User: How can a nanobody grip a partly helical surface where greasy side chains lie among charged ones that prefer water? The target is 3-deoxy-manno-octulosonate cytidylyltransferase from Aquificota.

Target sequence: MAVIIIPARLGSTRLKNKLLLKAGGKPIIKWTAENCLRVKSAEKVIVATDSEQIMEVFKESKDIDVVLTPSDLKSGTDRVAFVARNLKTERVVNVQGDEPLIDPDDIDRLIRSLDRSDVSTLSFPLKDEGDYLNPNIVKVVTDKDNYALYFSRSPIPYCRDADFSQMARTYKNIILKHIGIYGYKWDVLMEFAYSMEESPIEQIEKLEQLRLLYNGYRIKVITAKKDTVGIDTEEDFKYFCKIVEEQENKG

Starting nanobody: QVQLQESGGGLVQPGGSLRLSCAASGSTSSIILMGWYRQVPGKERELVATIFKTRATRFADSARGRFTISRGNAKNTVYLQMNNLKPEDTAVYYCWSMASRSEPTLTWGQGTQVTVSS

A model of the two together, with the target as the first chain:
Amino acid sequence: MAVIIIPARLGSTRLKNKLLLKAGGKPIIKWTAENCLRVKSAEKVIVATDSEQIMEVFKESKDIDVVLTPSDLKSGTDRVAFVARNLKTERVVNVQGDEPLIDPDDIDRLIRSLDRSDVSTLSFPLKDEGDYLNPNIVKVVTDKDNYALYFSRSPIPYCRDADFSQMARTYKNIILKHIGIYGYKWDVLMEFAYSMEESPIEQIEKLEQLRLLYNGYRIKVITAKKDTVGIDTEEDFKYFCKIVEEQENKG
Amino acid sequence: QVQLQESGGGLVQPGGSLRLSCAASGSTSSIILMGWYRQVPGKERELVATIFKTRATRFADSARGRFTISRGNAKNTVYLQMNNLKPEDTAVYYCWSMASRSEPTLTWGQGTQVTVSS
């Protein structure tokens, strides 16, 4: 069992107030939180926000707790840890507020992986060379036991002698995109947020999970059964609205 | 439960040093973090330094390079060595701890006054 904490800051710069944009009459943040309620191993879902507007979204919700957090927290993970520090729990999952499409069963598998790991995350096989080359899509390379060897915005593993398509077909489930959802043992999350200094490699890549690797922690990587797309741009939002409309028509 | 007792505060001139100590008692085996916050009257408590078990440490920017944090041999006492003290370091210093499988998970000491006067 785990507590799912959804950091929700209103001050997005790319798509203004994106967590409050509505698809099918419901704000994105509410879609994300209600999707997390479908996770079988979730004992509680908490929205952690600096915004009274986001708090109002959940005013009538009895199954989703909402907590006001300081606006000057430096990251979503710091916001999650701030809330978790007050909880008597052993497992915490960080789900971003703009991730309404993550499959609840994949989140459940991530939570269960903490039986044998301190930190876990998700990946999905890359199918498209454009994504492989895109520095906004994080790649992860794993060892034979599915622990992360490295995360990078660069195309790793490098396809030296053949094109991406040939390598992805030959070595199935090896060239992976990272899905930025994390499960933590509670004490490791507290160490990360309150006692680990930022590492040089995380500063260079702008990837906070490298702090864990740099400090000798292992990150278990679970291959998701379904891909997901977060809502970052107006195009992402329009795509999500289409999905919601299509699901409502099918009932 | 965990109980925390601070000591070592006092009055010091700018450029001086103080060593604060915090002794933990009670259910100490569940403690994962110990550290220090400080509070200037009328302001929120701010983090100064933390230590995870015996290894990982973190400092506020204003303390880095001037302060060190360590644990004693029994792991139940934490020390804050404060060097090159400045008037802006004047505050009440609180020891705090985080404990797994505890309610509350956070415990605070009573505080010890540090005054840096010119």

Model: It has to cover the nonpolar groups while leaving the charges solvated or paired. Here the target presents Trp186, Met190 and Tyr194 amid Arg85, Glu90, Asp187, Glu191 and Glu197. Numbering is sequential along each chain, not an antibody scheme. All structures and outcomes here are predicted, not measured.

User: After R101N+L106G in CDR3, does the binder attach better?

Model: No, it is predicted to attach far less well. Binder Arg101 forms a salt bridge with target Glu90, and binder Leu106 rests against target Arg85. Asparagine lacks the charge and glycine the side chain. No reliable binding arrangement emerges, and either loss could be responsible.

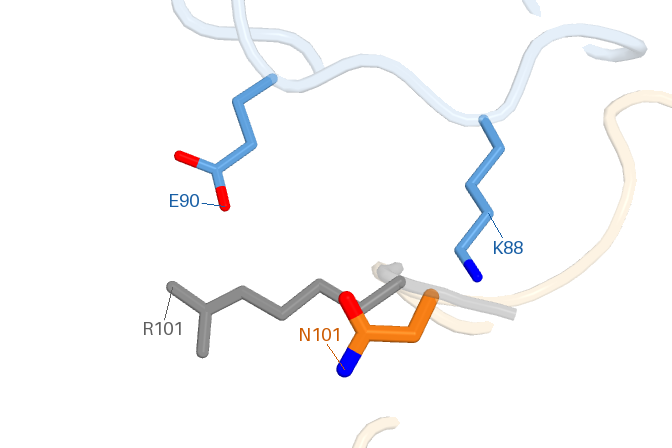
R101N overlaid on the earlier pose, with the old side chain gray, the new one orange, and target Lys88 and Glu90 blue. In every panel, a dashed line is a polar contact in that particular model; a bond that most other predictions lack is treated as absent in the text.

User: I32F in CDR1 would impair recognition. True?

Model: True, predicted recognition is severely impaired. Binder Ile32 nestles against target Trp186, Asp187 and Met190. With phenylalanine the nanobody has no dependable placement, perhaps because the ring is too bulky there.

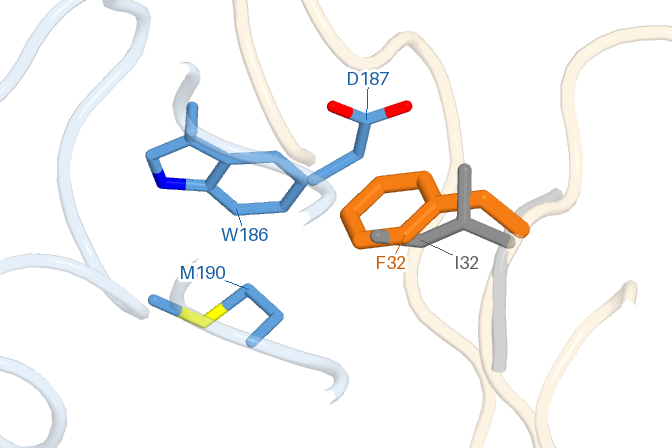
I32F overlaid on the earlier pose, beside target Trp186, Asp187 and Met190.

User: Is T105G+L106E in CDR3 likely to harm binding?

Model: No, it is predicted to be neutral, so the starting design remains the running best. Binder Thr105 hydrogen-bonds to the target's Arg85 backbone and touches its Trp186, and glycine gives up both. Binder Glu106 keeps leucine's contact with target Arg85 and adds a salt bridge, which may compensate.

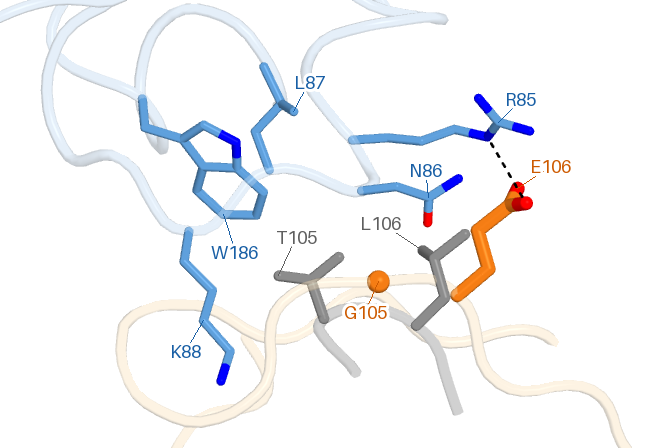
T105G+L106E with target Arg85, Asn86 and Trp186.

User: Does T105G alone reduce affinity?

Model: Yes, predicted affinity falls sharply. Without threonine's hydrogen bond and packing, no convincing complex forms. This suggests that L106E offsets a real cost in the previous round.

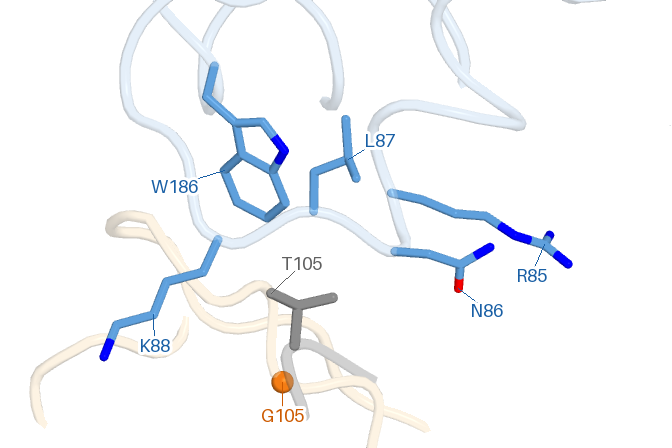
T105G overlaid on the earlier pose, near target Arg85 and Trp186.

User: With R101K+L106F, does the binder attach better?

Model: No, modelled attachment is much poorer, with no trustworthy pose. Lysine keeps the charge but may not reach target Glu90 as arginine does, while phenylalanine may fit against target Arg85 less well than leucine. The effects cannot be separated.

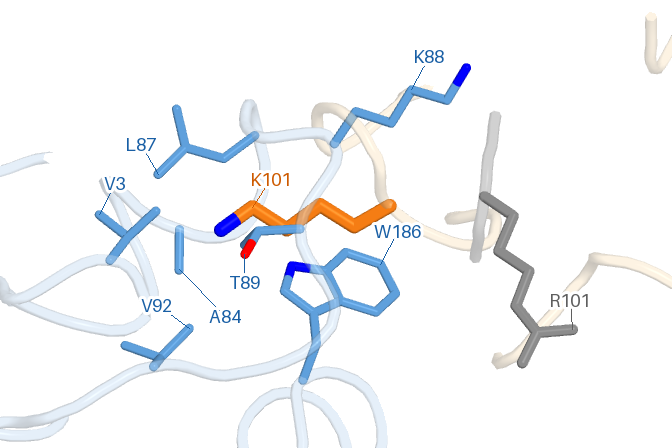
R101K overlaid on the earlier pose, near target Lys88, Thr89 and Trp186.

User: F52Y+R101V would impair recognition. True?

Model: True, recognition is expected to suffer greatly. Binder Phe52, in CDR2, lies against target Glu191, and tyrosine adds a hydroxyl to that ring. Valine cannot form the salt bridge to target Glu90. That loss is a plausible cause, but the variant's placement is too uncertain to tell.

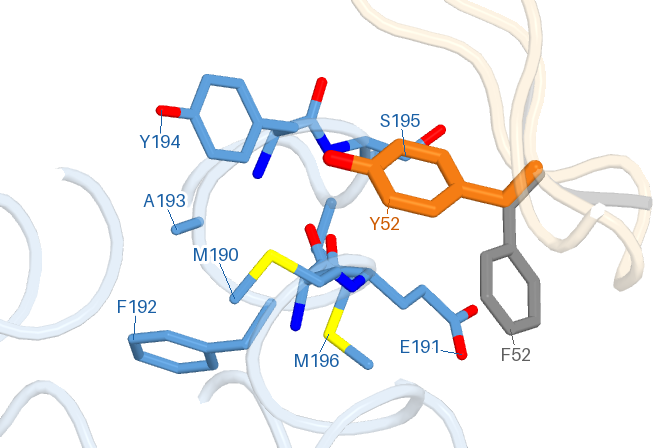
F52Y overlaid on the earlier pose, near target Glu191 and Ser195.

User: Is T105W likely to be harmful?

Model: Yes, it is predicted to be very harmful, leaving no settled pose. Tryptophan removes the hydroxyl suited to bonding with the target's Arg85 backbone, and may crowd target Trp186. Neither removing this side chain nor greatly enlarging it seems to replace threonine's fit.

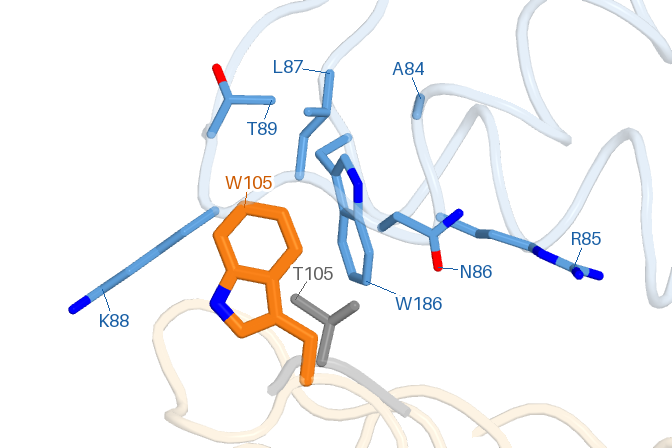
T105W overlaid on the earlier pose, near target Arg85 and Trp186.

User: Does F52L+R58N in CDR2 reduce affinity?

Model: Yes, computed affinity drops steeply. Binder Arg58 hydrogen-bonds to the target's Ala193 backbone and lies along its Tyr194 and Ser195. Asparagine may be too short for this, while leucine replaces the ring against target Glu191. With no credible complex to inspect, neither can be singled out.

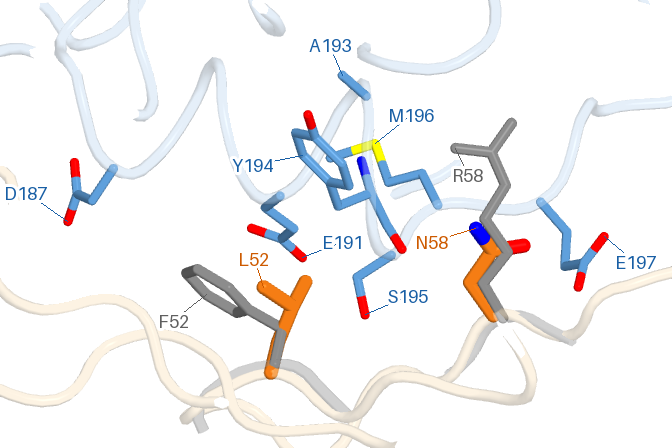
F52L+R58N overlaid on the earlier pose, near target Glu191, Ala193, Tyr194 and Ser195.

User: After R58K, does the binder attach better?

Model: Yes, it is predicted to attach better, and R58K joins the running best. Lysine keeps the bond to target Ala193 and extends its packing to target Met196 and Glu197, while binder Thr50 gains a hydrogen bond to target Ser195. The like charge of target Arg211 stays close, so the gain may reflect a slimmer side chain's fit more than relief from repulsion.

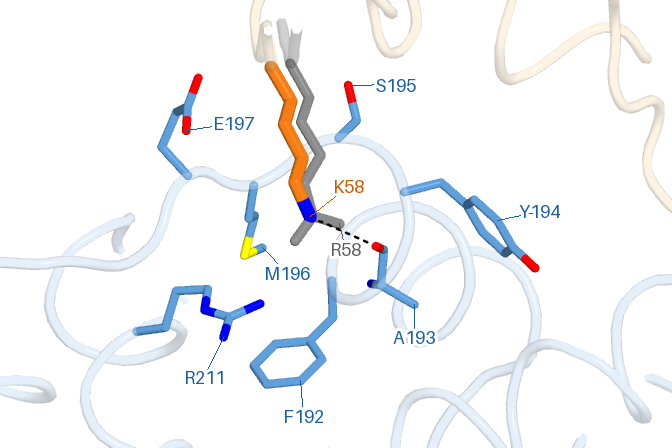
R58K with target Ala193, Met196, Glu197 and Arg211.

User: Adding S100D+S102P in CDR3 would impair recognition. True?

Model: True, modelled recognition is far worse. Binder Asp100 touches target Trp186 as serine does, but brings negative charge beside target Asp187. Binder Ser102 only grazes target Lys88, and proline makes no steady contact. Although binder Glu103 gains a salt bridge to that lysine, the bridge to target Glu90 and the bond to target Arg85 disappear. Repulsion, a reshaped loop or both could explain this.

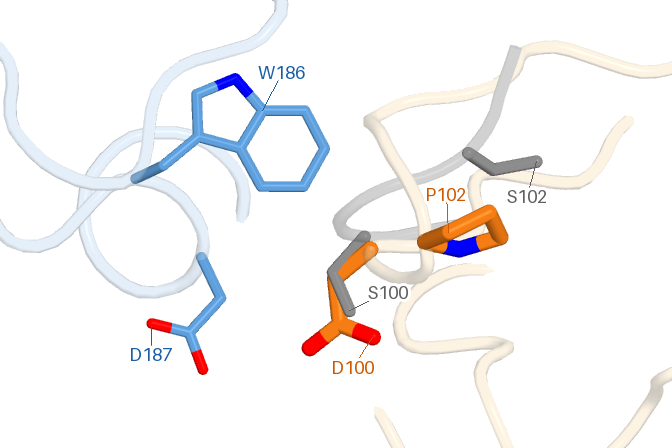
S100D+S102P with target Trp186 and Asp187.

User: Is L33I+M98L likely to harm binding?

Model: No, it is predicted to be beneficial, and both substitutions are carried forward. In CDR1, binder Ile33 sits against target Met190, which leucine only brushes in the running best. In CDR3, binder Leu98 keeps methionine's contacts with target Arg85 and Met190, though not Tyr194. Binder Ser100 also gains a hydrogen bond to target Asp187. Together the nonpolar pair may fit more snugly around the target's methionine.

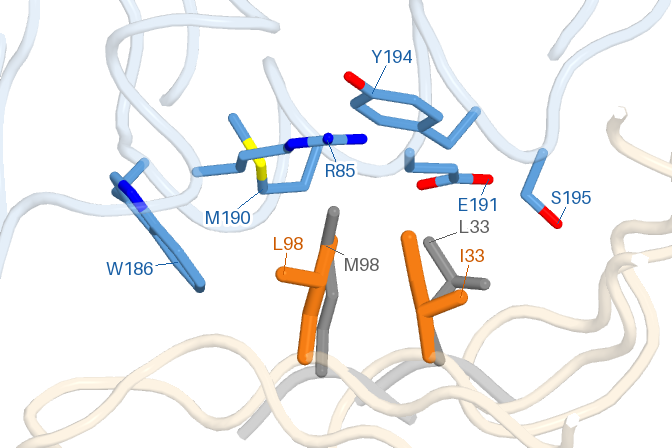
L33I+M98L with target Arg85, Met190 and Tyr194.

User: Does R101P reduce affinity?

Model: Yes, predicted affinity decreases greatly. Proline touches target Glu90 and Trp186 but cannot keep arginine's salt bridge. Binder Leu98 also loses target Arg85, and binder Ser100 its bond to target Asp187. Packing apparently cannot replace the charge pair, though proline's rigidity may contribute too.

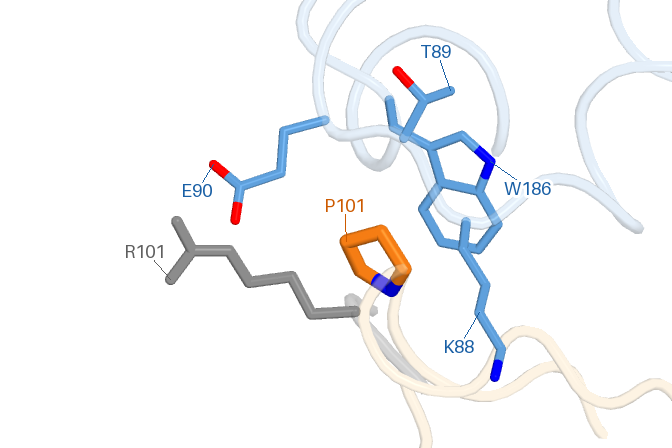
R101P with target Glu90 and Trp186.

User: After F52T, does the binder attach better?

Model: Yes, modelled attachment improves, and F52T enters the running best. Threonine gives up the ring's contact with target Glu191 and only skims target Ser195, which loses its hydrogen bonds to the binder's backbone at positions 52 and 56. Meanwhile binder Ile33 reaches target Glu191, and binder Leu98 meets target Tyr194. A smaller residue may let them settle closer, but the contacts do not fully explain the gain.

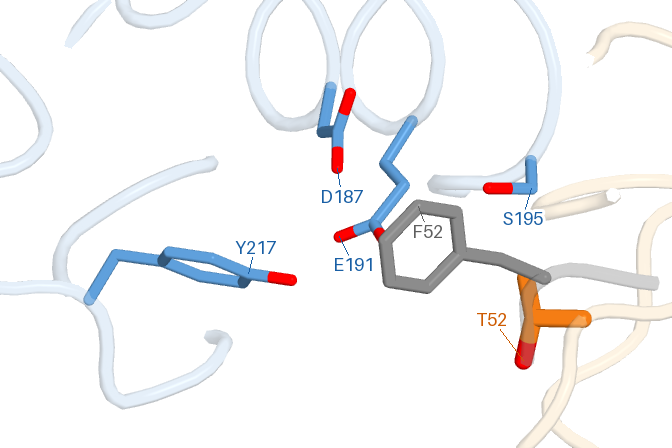
F52T with target Glu191 and Ser195.

User: On this running best, T105G would impair recognition. True?

Model: True, predicted recognition is heavily impaired. Glycine loses the bond to the target's Arg85 backbone and hardly reaches its Trp186. Binder Lys58 also loses target Met196, and binder Ser100 its bond to target Asp187, suggesting that threonine helps seat the wider interface.

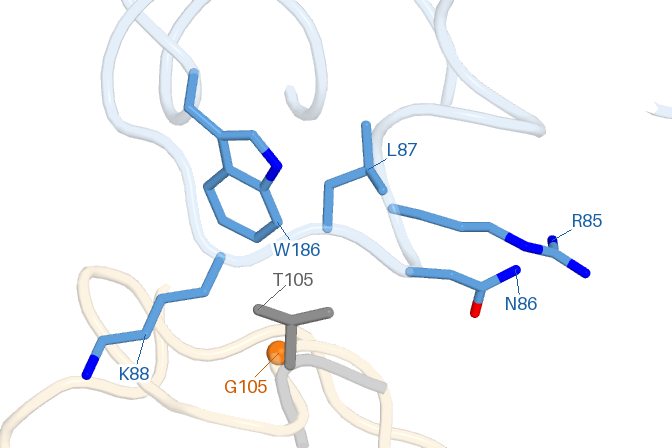
T105G with target Arg85 and Trp186.

User: Is T50I+S102H likely to be harmful?

Model: Yes, it is expected to be very harmful, and no clear pose emerges. Binder Thr50, in CDR2, hydrogen-bonds to the target's Tyr194 backbone, which isoleucine's side chain cannot do. Histidine adds bulk where serine just brushes target Lys88. Either change could matter.

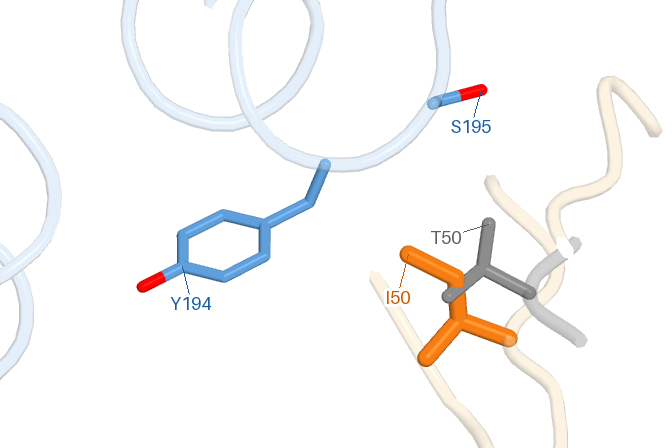
T50I overlaid on the earlier pose, near target Tyr194 and Ser195.

User: Does I33F reduce affinity?

Model: Yes, computed affinity is far lower. Binder Ile33 fits against target Met190 and Glu191, whereas the phenylalanine variant cannot be placed reliably. The ring probably needs more room than leucine or isoleucine does.

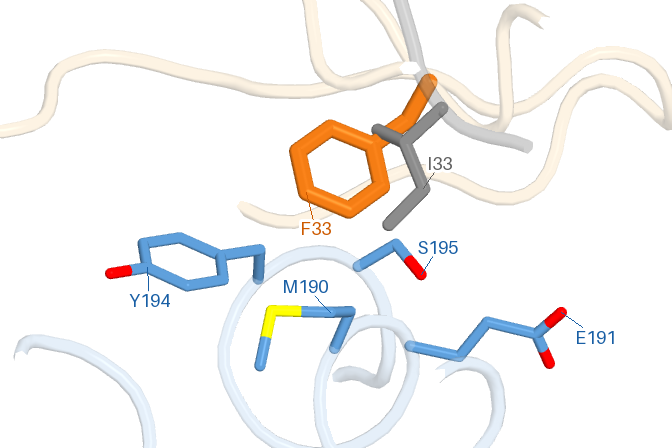
I33F with target Met190, Glu191 and Tyr194.

User: Which design is best overall, and what does this target want?

Model: The best carries L33I+F52T+R58K+M98L. It is predicted to bind far better than the start, with a confidently modelled interface.

Final sequence: QVQLQESGGGLVQPGGSLRLSCAASGSTSSIIIMGWYRQVPGKERELVATITKTRATKFADSARGRFTISRGNAKNTVYLQMNNLKPEDTAVYYCWSLASRSEPTLTWGQGTQVTVSS

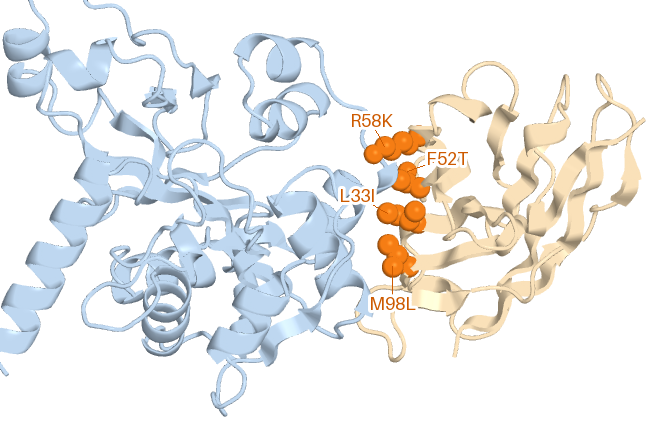
The final complex, target pale blue and binder pale orange, with L33I+F52T+R58K+M98L as orange spheres.

The predictions favor branched aliphatic side chains at binder positions 32, 33 and 98 around target Met190, with binder Trp96 against target Tyr194. Around that center they favor hydrogen bonds to the target's backbone from binder Thr50, Lys58 and Thr105, and a small neutral partner for target Asp187 in binder Ser100. At binder position 52, threonine is preferred to phenylalanine despite touching less.

At the edges, they favor salt bridges from binder Arg101 to target Glu90 and, though never varied, from framework Arg64 to target Glu197. Against target Arg85, binder position 106 takes leucine, or glutamate when paired with T105G.

They argue against phenylalanine at binder positions 32 and 33, tryptophan or uncompensated glycine at 105, and replacing Arg101. Less certainly, they also disfavor negative charge beside target Asp187.